# Mutations in a minibinder against an AbrB family transcriptional regulator

The target is an AbrB family transcriptional regulator, or possibly one domain of it. The site combines a helical surface, neighbouring strands and several loops.

Target sequence: MKVKKTIRIRKENIRELKKLECVESIEQNGRDILVRLKPEHTEGKQEAFKDEYLVQWNNGKWQRFGEAAFNHLYKNPAKEAGAAWDE

Starting 84-residue binder: SLSVKENMREVKIEVRKLLRAKENSDEFFAAADKGLPFLPQVLDKGTKSQVRKLLKEVEQIEKEFGHSNDFLDMFINMLKDKIN

Predicted complex (target, then binder):
Amino acid sequence: MKVKKTIRIRKENIRELKKLECVESIEQNGRDILVRLKPEHTEGKQEAFKDEYLVQWNNGKWQRFGEAAFNHLYKNPAKEAGAAWDE
Amino acid sequence: SLSVKENMREVKIEVRKLLRAKENSDEFFAAADKGLPFLPQVLDKGTKSQVRKLLKEVEQIEKEFGHSNDFLDMFINMLKDKIN
Repeated sequence: MKVKKTIRIRKENIRELKKLECVESIEQNGRDILVRLKPEHTEGKQEAFKDEYLVQWNNGKWQRFGEAAFNHLYKNPAKEAGAAWDE
Repeated sequence: SLSVKENMREVKIEVRKLLRAKENSDEFFAAADKGLPFLPQVLDKGTKSQVRKLLKEVEQIEKEFGHSNDFLDMFINMLKDKIN
């Protein structure tokens, strides 16, 4: 299973985020951003916050990743175990 | 080289470690990294019945702990993808 698309939840990306099939709503309160995701398009948590990532897998499902988890996964793809799923 | 059943057992062990560890701790990432090589072996070599069994078992472990995390959600998606 491969990553097809990634987008970070940032103020400058709000217009693109609104167009995503997985996004139900976006709430902004000052510097805070909350993205609510449609269950039918999403695996896992259905709320994502500013600075977190939305990842689309090549099977079409979306998943939110916290910043630390995303960075760990993205920065360590060359580990033999990690590389097996991220071709 | 581990059998499919042995890989399934190792996946469950690492899933429990993920759920016990403090999120984003060294232990959390270590369990994620260790689980990543076992799951593809089940997906590549296991029957759909074995994959379906592992999915049920992982979901039951998640229910037992009452919470999830980003890597467990990814593992569940990988299992569901193989079945469908």

The binder's second helix meets target helix residues A68, A69 and H72. Its fourth helix runs across target strand residues W57, Q63, R64 and F65 and reaches M1, E43, G44 and N59 in the loops.

All structures here are predicted, and every binding outcome is computed from them rather than measured. Each mutant is made from the running best and compared with it.

## M74->D

Binder M74 lies against target W57, F65, L73 and W85. The aspartate mutant is classified as strongly affinity-reducing in the prediction and is dropped. No reliable pose emerges, probably because burying a charge among these hydrophobic side chains is costly.

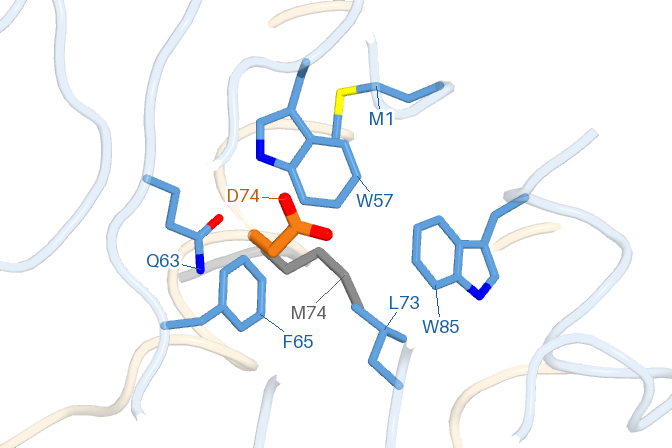
M74->D laid onto the earlier pose, with the old side chain gray, the new one orange and target residues, including W57, F65, L73 and W85, blue. Only one of the repeated predictions is pictured each time, with dashes for its possible hydrogen bonds; the description keeps to bonds found in a majority of the models.

## F71->I

Binder F71 touches target A69, H72 and L73. Once isoleucine is in the sequence, predicted affinity is about unchanged, so F71 stays. I71 keeps only L73; elsewhere, the binder loses contact with target W85 and gains some with M1. The full ring appears dispensable.

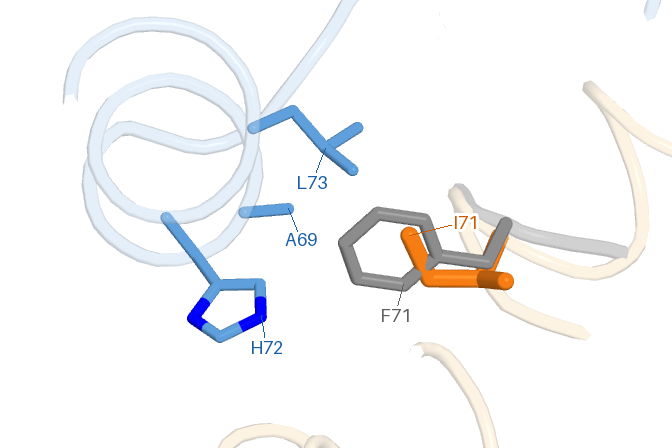
F71->I beside target A69, H72 and L73.

## D73->Y

Binder D73 rests on target G44. With tyrosine here, binding is predicted to improve, and this mutant becomes the running best. Y73 still rests on G44, while some packing on target W85 and E43 is lost elsewhere. A broad ring may cover the backbone at this glycine better than a short side chain does.

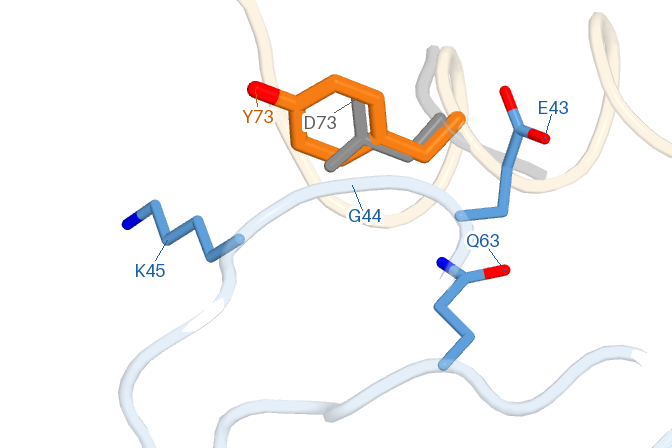
D73->Y beside target E43, G44, K45 and Q63.

## N77->F

Binder N77 touches target M1 and E43 and hydrogen-bonds to N59. The phenylalanine mutant is predicted to be strongly affinity-reducing and is set aside. F77 contacts M1, E43, W57, N59 and K61 without the hydrogen bond, and binder F71 loses target H72. The rigid ring may be too bulky to fit without disturbing neighbouring packing.

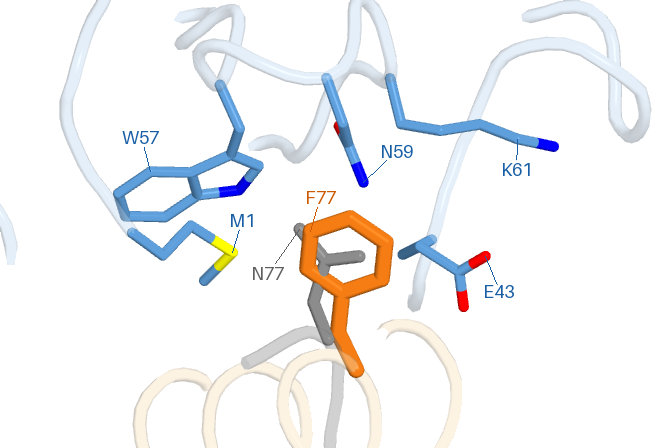
N77->F among target M1, E43, W57, N59 and K61.

## F29->Q

Binder F29, in the second helix, sits against target A68 and H72. Once glutamine replaces it, computed affinity is far lower, so F29 is retained. The mutant cannot be placed with confidence, which suggests that this patch of target helix needs a nonpolar cover.

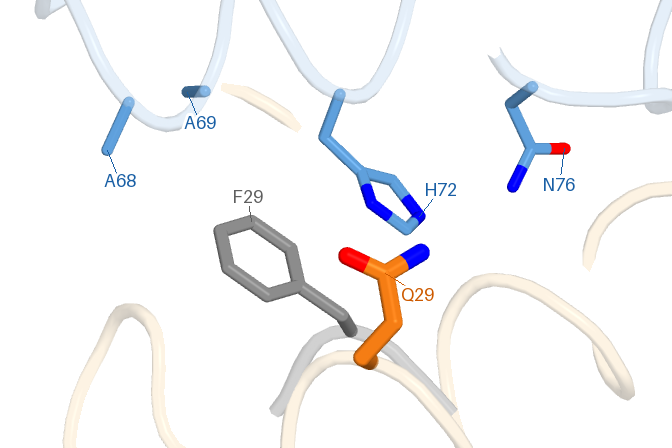
F29->Q laid onto the earlier pose, near target A68, A69 and H72.

## Y73->S

Binder Y73 covers target G44. If serine took its place, binding would be expected to suffer, so tyrosine stays. S73 only grazes target E43, G44 and Q63, although binder K80 regains packing on E43. Serine is probably too small to cover this loop.

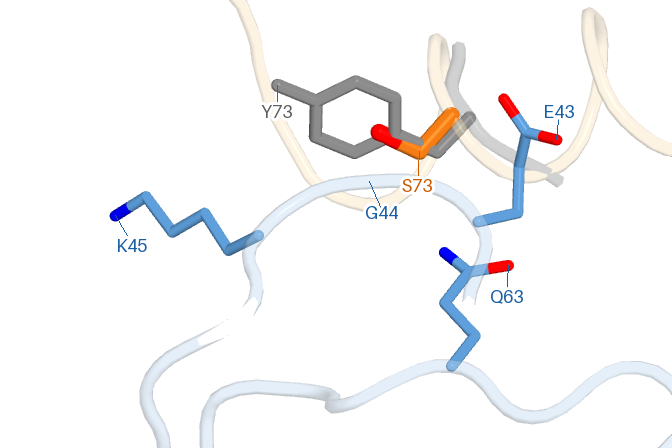
Y73->S beside target E43, G44, K45 and Q63.

## N77->I

Isoleucine replaces binder N77, which contacts target M1 and E43 and hydrogen-bonds to N59. The predicted classification is roughly affinity-neutral, and the running best stands. I77 touches M1, E43, W57 and Q63, so added nonpolar contact may offset the lost hydrogen bond.

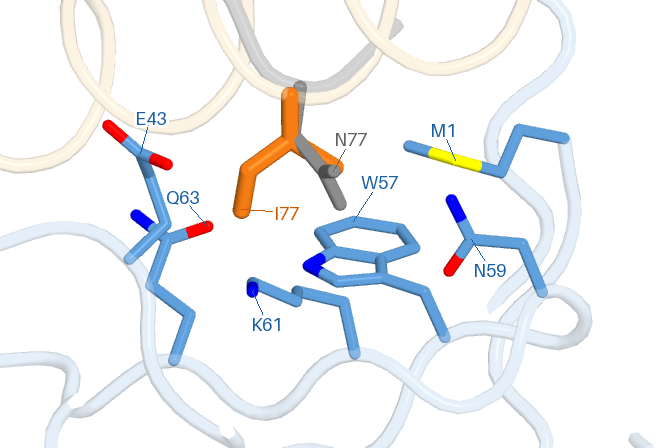
N77->I among target M1, E43, W57, N59 and Q63.

## N77->S

The same binder asparagine, with its contacts to target M1, E43 and N59, becomes serine. With this mutation in place, modelled affinity is lower, and it is not kept. S77 touches only E43, apparently giving up the hydrogen bond with no packing in return.

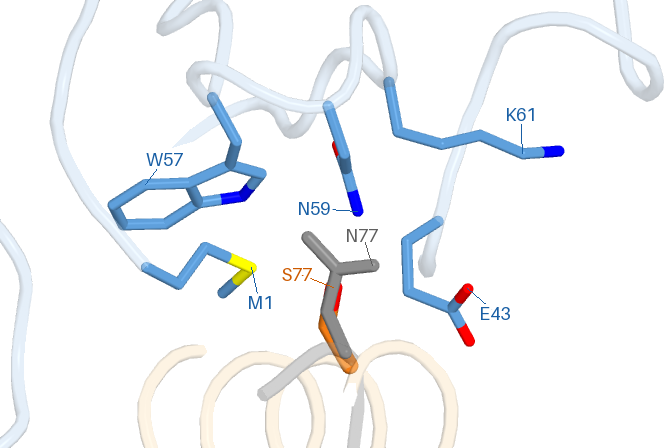
N77->S near target M1, E43 and N59.

## P40->M

Binder P40, in the second helix, has no consistent contact with the target. If it became methionine, binding would be predicted to improve, and the mutation joins Y73 in the running best. M40 makes no consistent contact either, so contacts do not explain the gain. Removing a proline may steady the helix.

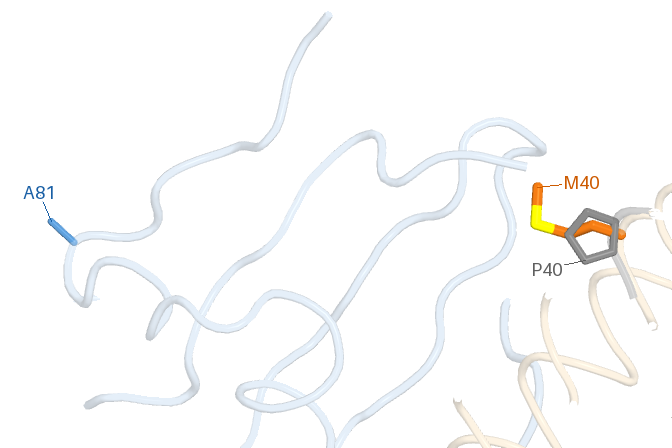
P40->M with target A81.

## D81->Y

Binder D81 lies against target N59 and hydrogen-bonds to it. The tyrosine mutant is computed to be affinity-reducing and is dropped. Y81 touches target M1 and N59 but makes no hydrogen bond, a loss that the extra surface seemingly cannot repay.

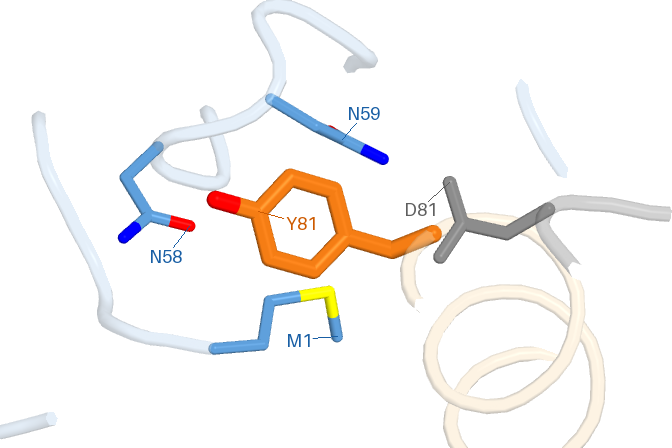
D81->Y beside target M1, N58 and N59.

## M78->W

Binder M78 touches target M1. Once tryptophan is there, expected affinity is much the same, and methionine stays. W78 reaches both M1 and W57, while binder N77 loses M1, so the gain and loss may cancel.

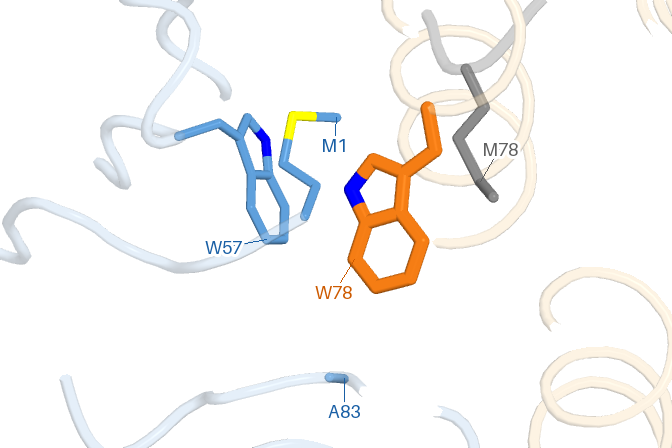
M78->W near target M1, W57 and A83.

## A31->I

Binder A31, in the second helix, makes no lasting target contact. Isoleucine here would leave predicted binding essentially untouched, and it is not carried forward. I31 also stays off the target, which may explain the tolerance, although binder F29 gains packing on target A69, and binder K80 on target E43.

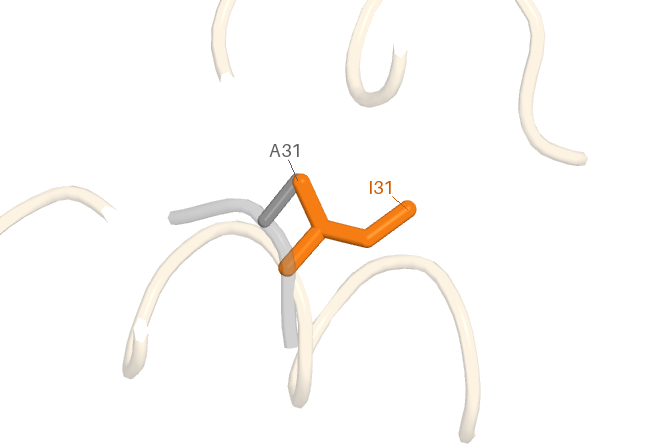
A31->I, with no target residue close enough to be drawn.

## D70->E

Binder D70 forms a salt bridge with target R64, hydrogen-bonds through its backbone to Q63, bonds to the backbone of G66, and touches F65 and A69. The glutamate mutant is classified as about affinity-neutral in the model, so D70 remains. E70 preserves all these interactions, though binder F71 loses target L73. The carboxylate seems to matter more than the exact length.

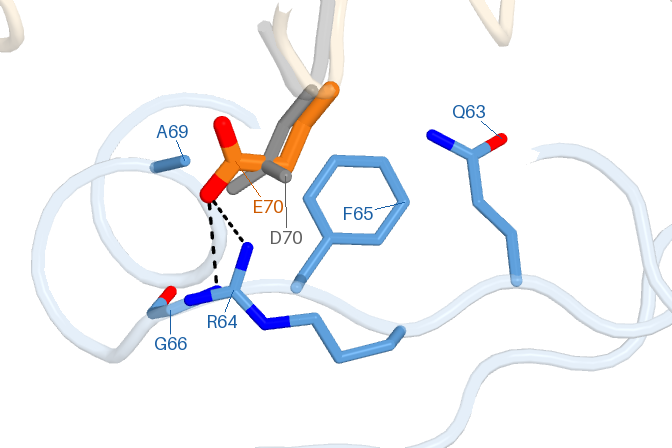
D70->E among target Q63, R64, F65, G66 and A69.

## M74->R

In the running best, binder M74 contacts target W57 and L73. Once arginine is in the sequence, predicted affinity is far lower, and the mutant is discarded. R74 keeps only W57. Together with the aspartate result, this suggests that the hydrophobic patch tolerates neither charge.

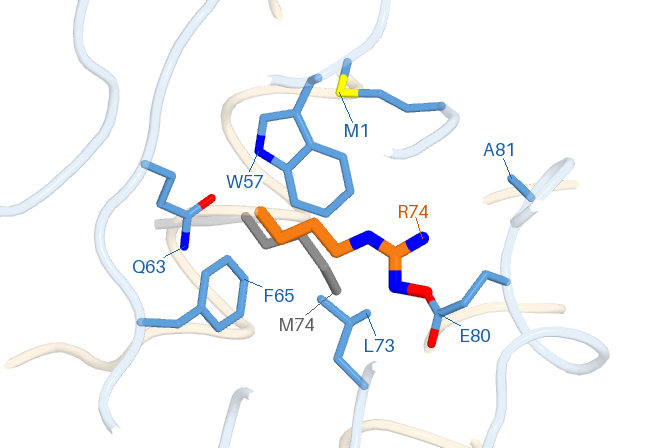
M74->R near target W57, F65 and L73.

## D70->W

Binder D70 links to target Q63, R64 and G66 while touching F65 and A69. If tryptophan replaced it, binding would be expected to be severely compromised, so aspartate stays. No dependable pose is found. A large neutral ring cannot form the salt bridge and probably crowds the site.

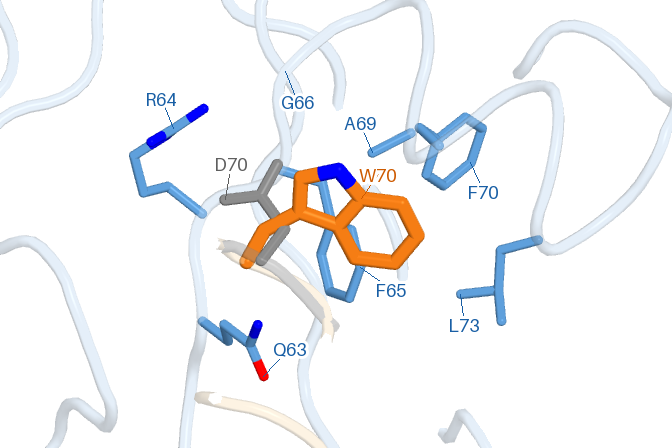
D70->W laid onto the earlier pose, near target Q63, R64, F65, G66 and A69.

## D81->V

Valine replaces binder D81, the hydrogen-bond partner of target N59. The predicted classification is strongly affinity-reducing, and D81 is kept. V81 still touches N59 but, like tyrosine, makes no hydrogen bond. Its small reach and weak preference for helices may explain the larger penalty.

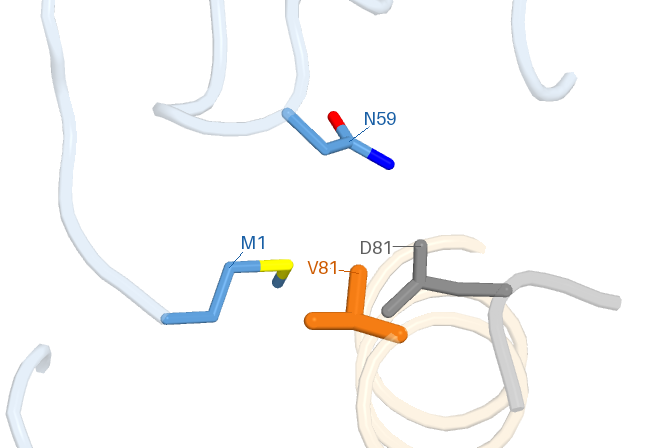
D81->V beside target M1 and N59.

## N77->L

In the running best, binder N77 touches target M1 and E43, now without a hydrogen bond to N59. Once leucine is in the sequence, predicted affinity is higher, and this mutant becomes the running best. L77 keeps both contacts and adds target W57 and K61. Leucine may fill the space more comfortably than phenylalanine or beta-branched isoleucine, though those mutants lack P40->M, so the comparison is imperfect.

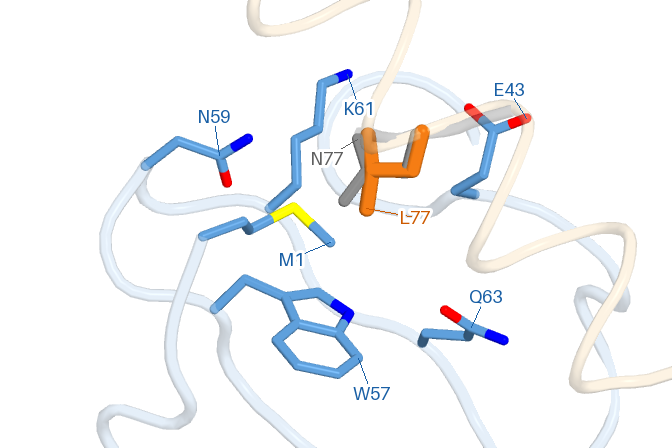
N77->L among target M1, E43, W57 and K61.

## D73->Y, P40->M and N77->L together

The overall best design carries these three mutations. It ranks far above the start in predicted binding, and its interface is modelled with confidence.

Final sequence: SLSVKENMREVKIEVRKLLRAKENSDEFFAAADKGLPFLMQVLDKGTKSQVRKLLKEVEQIEKEFGHSNDFLYMFILMLKDKIN

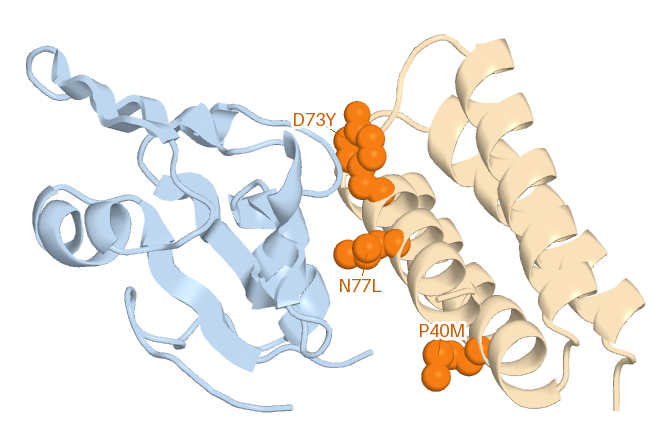
The final complex, with the target pale blue, the binder pale orange and side chains that differ from the start as orange spheres.

## What the target wants from a binder

The predictions favor an interface carried by four binder positions: a nonpolar ring at 29 against target A68 and H72, a carboxylate at 70 for R64 and the G66 backbone, a hydrophobic side chain such as methionine at 74 against W57 and F65, and aspartate at 81 to hydrogen-bond with N59.

Around these, they favor tyrosine at 73 over target G44, leucine at 77 toward W57 and K61, and methionine over proline at 40. Binder positions 31, 71 and 78 each accept the one hydrophobic replacement tried, without clear gain.

The predictions argue against charge at binder position 74, glutamine at 29, tryptophan at 70, serine at 73 or 77, phenylalanine at 77, and trading the hydrogen bond at 81 for packing. Touching more target residues does not by itself improve predicted binding.